Editing a nanobody against an anti-sigma factor antagonist

The site on this target, an anti-sigma factor antagonist from an Acidobacteriota bacterium, posed a problem of mixed chemistry. Its largely helical surface set leucine, isoleucine and phenylalanine beside charged side chains and exposed backbone. A binder had to cover the oily groups while leaving the polar ones with water or a hydrogen-bonding partner.

Target sequence: MMQIEVIEDESQHVVIVGLSGRMDSSNSRAFEEKMVNLIQAGKTRMVVDCAQLQYISSAGLRVFLMAAKQLTMAKGKLILASLNDDVRQVFNLTGFSSIFQICDSREEAIRNHGD

Starting nanobody, 121 residues: QVQLVESGGGLVQAGGSLRLSCAASGYTDSLEYYGWFRQAPGKEREGVAAMFTGFGLTLYADSVKGRFTISRDKGKNTVYLQMDSLKPEDTATYYCAASSDPVALPDDYQWGQGTQVTVSS

Computed backbone of the complex, before any changes:
């Protein structure tokens, strides 16, 4: 089961999408649709907070690629936060850990949107 | 089967430029991912740049963003890494990788042999 929480930090102009549980092919479309809807609504400074994300499948990784594409087209920025050891290992093995911007905490990710 | 051959490495002074090439041969039409990786002595291999052709997306490590550019010439089946404003910390062996699955694990990538880039101060 996966849960998606959206928090808008109006003071920093950042949207935080919190993921909880396990992301697989049965629920990855819900995450994709949420991300696309936010980006189309002009929310282009985004943090995906993975502190409660326990597992991610290849279907979930494809959503991160799609979100990166959409944000690039919108001239926005995607930062990931708080990957646990298991999810970080998946990102390390795919090479994603070097090419996605990943922070240790939600707070650091918000600061990295600062300018 | 796909084979990858890197070229273009060498010795360059800090601030200089190099262009790496990765020539792909074999069944290249199915490839959806090309990546450049690097490994310095005593360090783990890290991703530098990625091109996801099925998604129309390029991504870069923060340490090289703005200085490195990945590109592809479909007619020559060649992927390039243009490296500008080189720094001594860019010194590493650079590897080209490709896959028909953009989320495959590195063990499933086709890898090139690597080309050495040395940036002197």
């Amino acid at each position: 089961m996966m849960q998606i929480e959206v928090i808008e930090d109006e003071s920093q102009h950042v949207v935080i999408v919190g993921l909880s549980g396990r992301m697989d092919s049965s629920n990855s479309r819900a995450f994709e649709e949420k991300m696309v809807n936010l980006i189309q609504a002009g929310k282009t400074r985004m943090v995906v907070d993975c502190a409660q994300l326990q597992y991610i499948s290849s279907a979930g990784l494809r959503v991160f690629l799609m979100a990166a594409k959409q944000l690039t087209m919108a001239k926005g920025k995607l930062i990931l936060a708080s990957l646990n050891d298991d999810v970080r290992q998946v990102f390390n093995l795919t090479g994603f850990s070097s090419i996605f911007q990943i922070c240790d905490s939600r707070e650091e990710a918000i600061r990295n949107h600062g300018d | 089967q796909v084979q990858l051959v890197e070229s273009g490495g060498g010795l360059v002074q800090a601030g200089g430029s190099l262009r790496l090439s990765c020539a792909a041969s074999g069944y290249t039409d199915s490839l959806e991912y090309y990546g450049w990786f690097r490994q310095a002595p005593g360090k783990e291999r890290e991703g530098v740049a990625a091109m996801f052709t099925g998604f129309g997306l390029t991504l870069y490590a923060d340490s090289v963003k703005g200085r490195f550019t990945i590109s592809r010439d479909k007619g020559k089946n060649t992927v390039y890494l243009q490296m500008d404003s080189l720094k001594p910390e860019d010194t590493a062996t650079y590897y080209c990788a490709a896959s028909s699955d953009p989320v495959a694990l590195p063990d499933d990538y086709q890898w090139g042999q690597g080309t050495q880039v040395t940036v002197s101060s």

All structures, and the effect of every edit, were computed rather than measured. A script chose each edit and applied it to the working design, the best so far. Numbering ran sequentially along each chain, without an antibody scheme.

Step 1 was V103A in the binder's CDR3 loop, where valine had rested against target S58, L61 and R62. When V103A was applied, predicted binding weakened sharply. No reliable bound arrangement emerged, so new contacts could not be read. Losing two methyl groups probably left this spot underfilled.

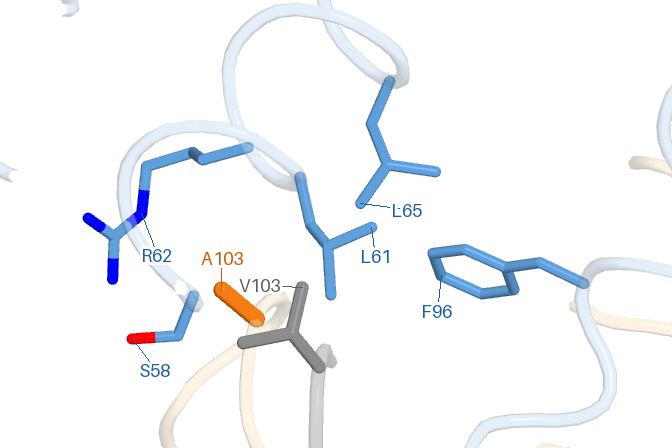
V103A beside target S58, L61 and R62, with the old side chain gray, the new one orange and target residues blue. Throughout, dashed lines are the polar contacts of just the one model drawn; the text counts only contacts that most of the models share.

Step 2 was L57Q in CDR2, where leucine had touched target L65, A68 and K69. Under L57Q, computed affinity went far down, and the complex could not be modelled with confidence. Glutamine likely brought a polar amide into a place better suited to hydrocarbon.

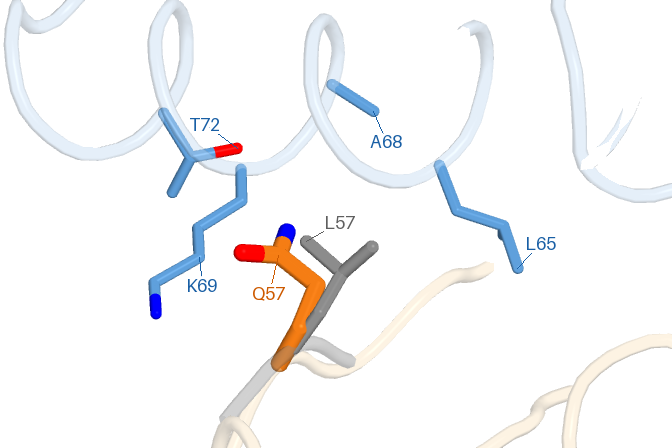
L57Q laid onto the earlier design's pose, near target L65, A68 and K69.

Step 3, L57I, replaced the same leucine against target L65, A68 and K69. With L57I, the binder was expected to bind far less avidly, and its placement was uncertain. Isoleucine is just as oily but branches nearer the backbone, which suggested that shape mattered here too.

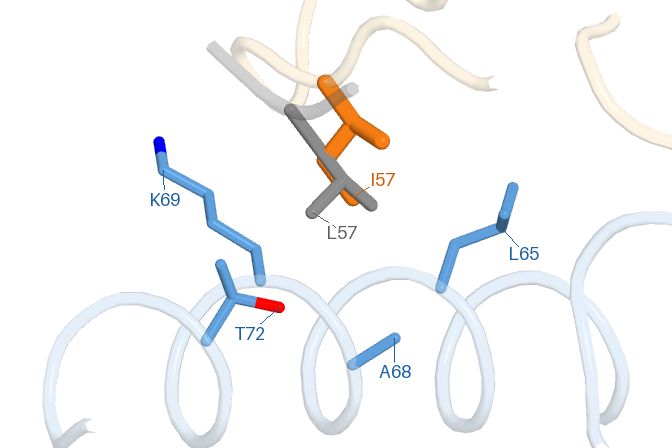
L57I beside target L65, A68 and K69.

Step 4 was L59F, at a CDR2 leucine lying against target I99 and F100. The predicted effect on binding, judged against the working design, was a large reduction. The ring may have fitted poorly, though there was no dependable structure to check.

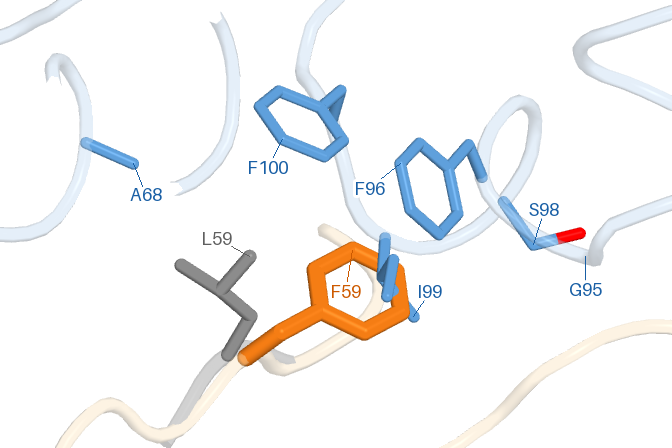
L59F laid onto the earlier design's pose, near target S98, I99 and F100.

Step 5 was Y109R in CDR3, where tyrosine had hydrogen-bonded to the backbone of target T94. For this variant, modelled affinity rose. Arginine also bonded to that backbone, and binder V103 gained a contact with target F96. A flexible donor may have let the loop settle closer. Y109R entered the working design.

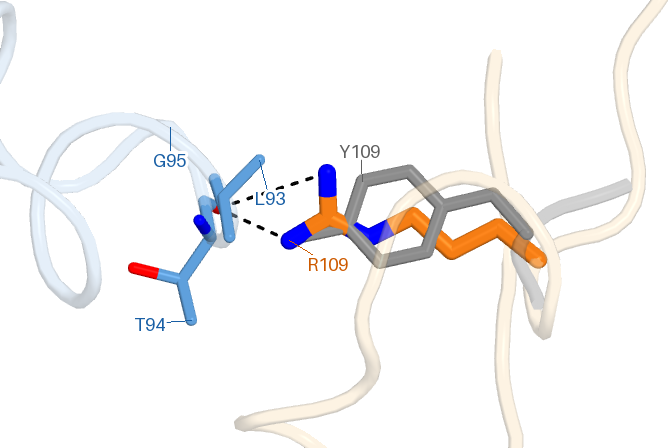
Y109R beside target L93, T94 and G95.

Step 6 repeated L59F, now alongside R109, with the leucine again touching target I99 and F100. Swapped into the working design, it impaired predicted binding. Phenylalanine kept I99 but lost F100, and the backbone hydrogen bond from binder F55 to target K69 disappeared. The larger ring seemed to displace nearby CDR2 residues.

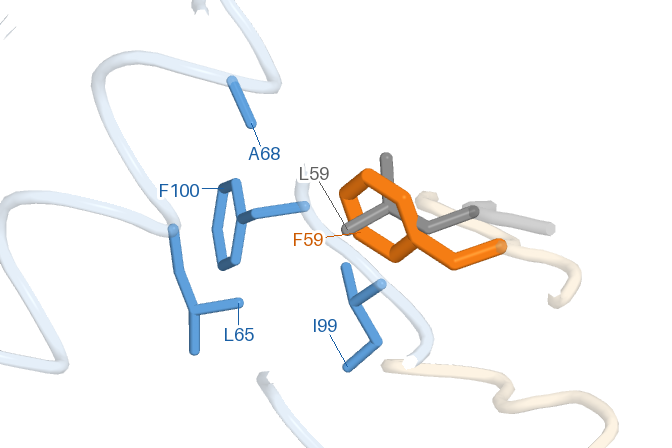
L59F beside target A68, I99 and F100.

Step 7 was L57N, at the leucine that met target L65, A68 and K69. When it was applied, computed binding weakened greatly, leaving no trustworthy geometry. Short, polar asparagine probably offered neither leucine's reach nor its oily surface.

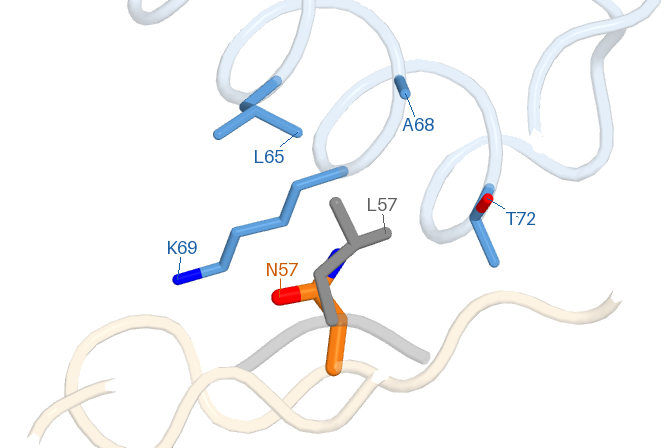
L57N beside target L65, A68 and K69.

Step 8 was P106K in CDR3, where the working design's proline touched target L93. Under P106K, predicted affinity went up substantially. Lysine lay against target L93, T94 and G95, hydrogen-bonded to the backbone of N92, and formed a backbone-to-backbone bond with L93. Binder F37 also reached target G95. Proline lacks a backbone NH, so replacing it plausibly supplied a missing donor. The edit was carried forward.

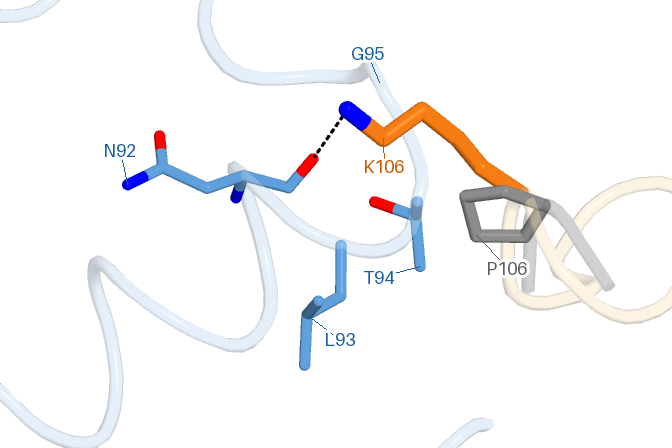
P106K beside target N92, L93, T94 and G95.

Step 9, K106I, replaced that new lysine along target N92 to G95. With K106I, the binder was predicted to bind more avidly. Isoleucine kept the backbone bond with target L93 and the packing against L93, T94 and G95, while the N92 bond and binder F37's contact went. The charge thus appeared dispensable, although the contacts alone did not explain the gain. I106 joined R109 in the working design.

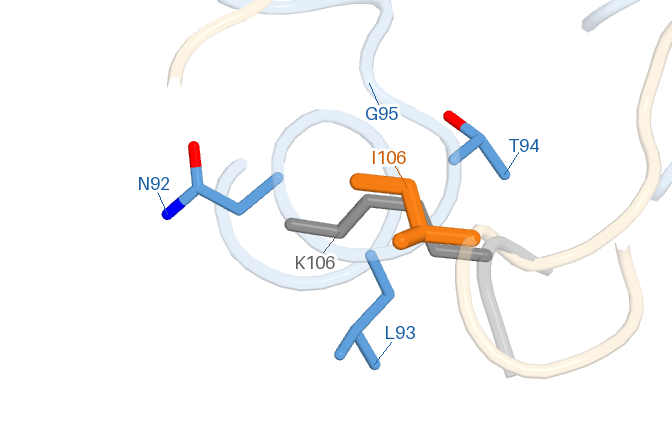
K106I beside target N92, L93, T94 and G95.

Step 10 was V103E, at the valine now touching target S58, L61, R62 and F96. Its computed effect on binding was a steep reduction, with no credible docking. Despite the nearby arginine, burying a carboxylate beside leucine and phenylalanine was probably too costly.

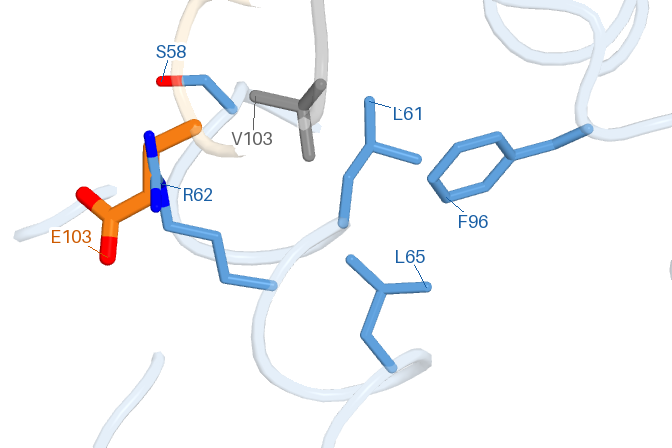
V103E laid onto the earlier design's pose, near target L61, R62 and F96.

Step 11 was F52I in CDR2, where the ring had spanned target L65, F96 and I99. For this variant, predicted affinity fell a long way. Isoleucine held L65 and F96 but missed I99, suggesting that the ring's breadth mattered. New contacts of binder Y33 with target F96 and binder F37 with target G95 did not compensate.

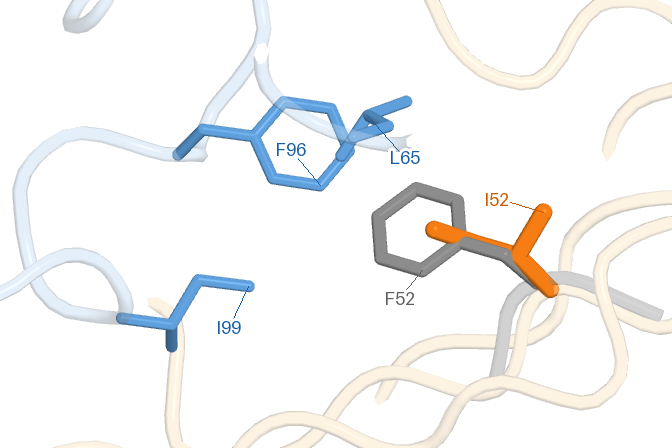
F52I beside target L65, F96 and I99.

Step 12 was P102R, at a CDR3 proline resting on target R62. Swapped into the working design, it severely impaired modelled binding and left the binder's position unresolved. Repulsion between the arginines or a loss of loop stiffness could have been responsible.

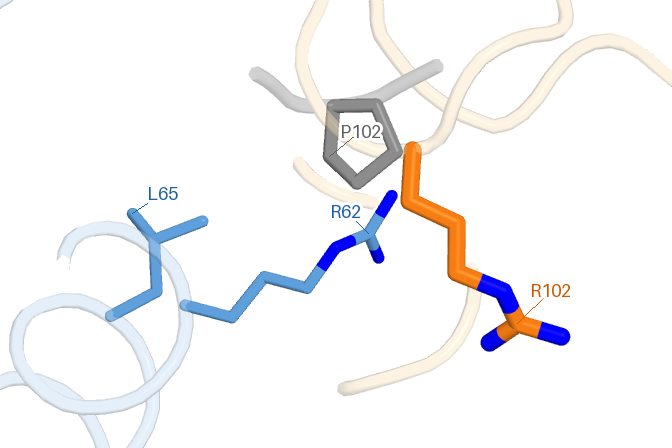
P102R laid onto the earlier design's pose, near target R62 and L65.

Step 13 was L59I, at the leucine bridging target I99 and F100. When it was applied, predicted binding weakened markedly. Isoleucine touched only I99, and target R62 lost its contact with binder P102 while gaining one with binder F55. As with phenylalanine, a different shape seemed unable to meet F100.

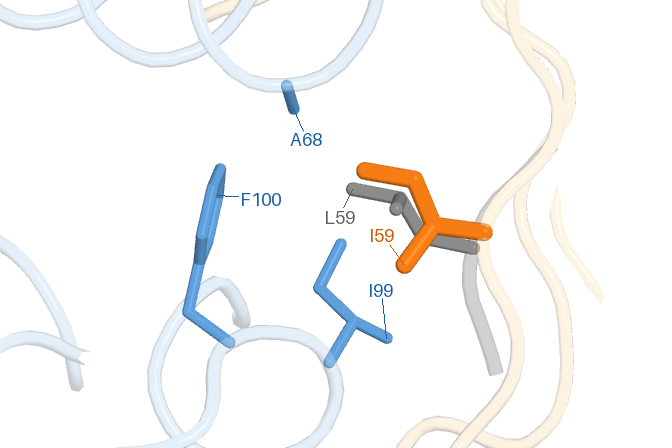
L59I beside target A68, I99 and F100.

Step 14, V103P, replaced the valine among target S58, L61, R62 and F96. Under V103P, computed affinity dropped steeply, and no convincing complex appeared. Although close to valine in size, proline may have bent the loop or filled the space badly.

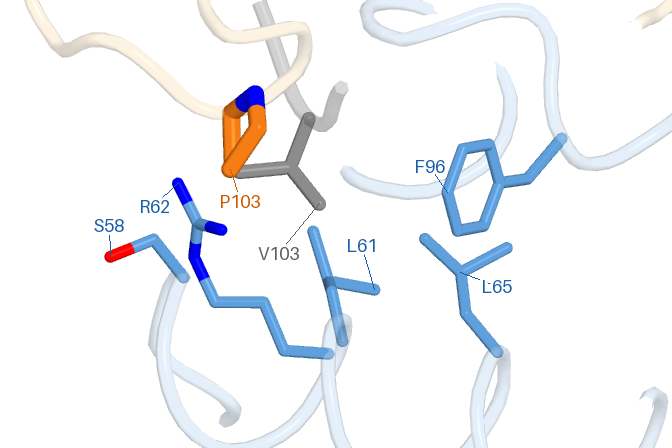
V103P laid onto the earlier design's pose, near target S58, L61, R62 and F96.

Step 15 was F55A in CDR2, where phenylalanine had covered target L65 and M66 and bonded through its backbone to K69. With F55A, the binder was expected to bind much less avidly. The backbone bond survived, but the ring's packing vanished, as did contacts of binder L57 with target L65 and binder P102 with target R62. Binder F37 and A61 picked up target G95 and S98, respectively. The ring probably both covered the helix and steadied its neighbours.

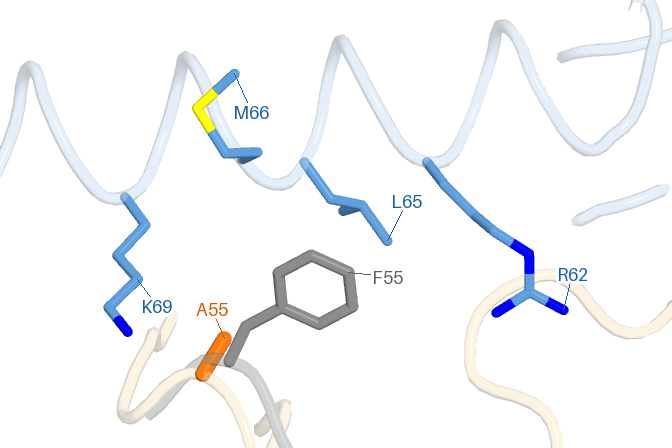
F55A beside target L65, M66 and K69.

Step 16 was L59Y, again at the leucine against target I99 and F100. Its predicted effect on binding was a reduction. Tyrosine kept only I99, and binder F55 lost its bond to target K69, although binder P102 gained target L65. The resemblance to step 6 suggested that a ring here disturbed CDR2.

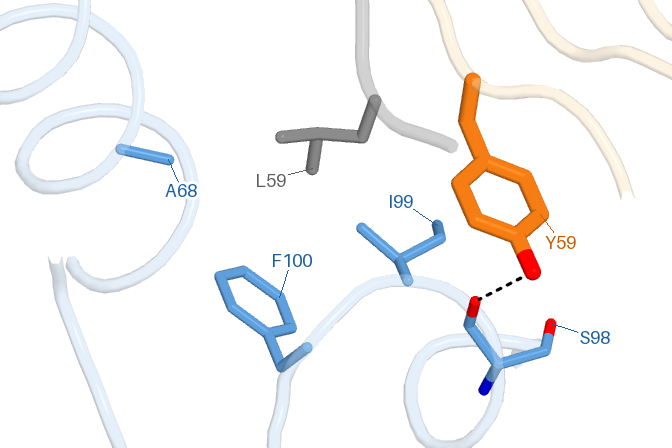
L59Y beside target S98, I99 and F100.

The best design overall was P106I+Y109R, with a confidently modelled interface and far better predicted binding than the start.

Final sequence: QVQLVESGGGLVQAGGSLRLSCAASGYTDSLEYYGWFRQAPGKEREGVAAMFTGFGLTLYADSVKGRFTISRDKGKNTVYLQMDSLKPEDTATYYCAASSDPVALIDDRQWGQGTQVTVSS

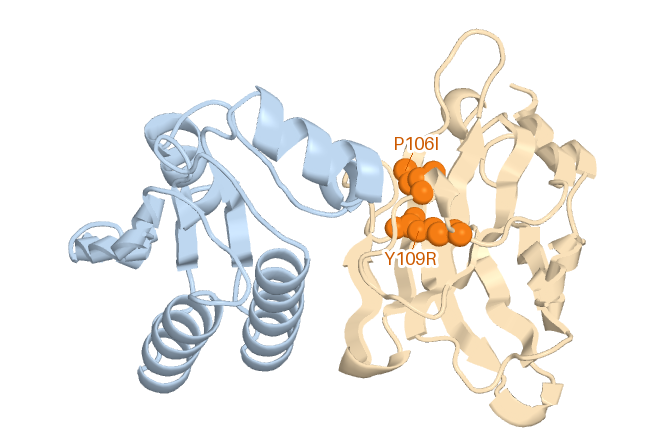
The whole final complex, with the target pale blue, the binder pale orange and the side chains of P106I+Y109R as orange spheres.

The predictions favored a closely fitted hydrophobic face on CDR2: rings at binder F52 and F55 over target L65 and its neighbours, and leucines at 57 and 59. In CDR3 they favored valine at 103 and proline at 102, next to D101, whose salt bridge with target R62 was never tested by an edit. The gains came where CDR3 met the backbone of target L93 and T94. There, binder position 106 did best with a backbone NH and an oily side chain, and 109 with arginine as a hydrogen-bond donor.

The predictions argued against shrinking the two rings, putting polar groups at binder 57 or 103, using alanine or proline at 103, placing arginine at 102, or adding a ring at 59. Even exchanging leucine for isoleucine at 57 or 59 carried a large predicted cost, so this surface appeared to need the matching shape as well as hydrophobicity.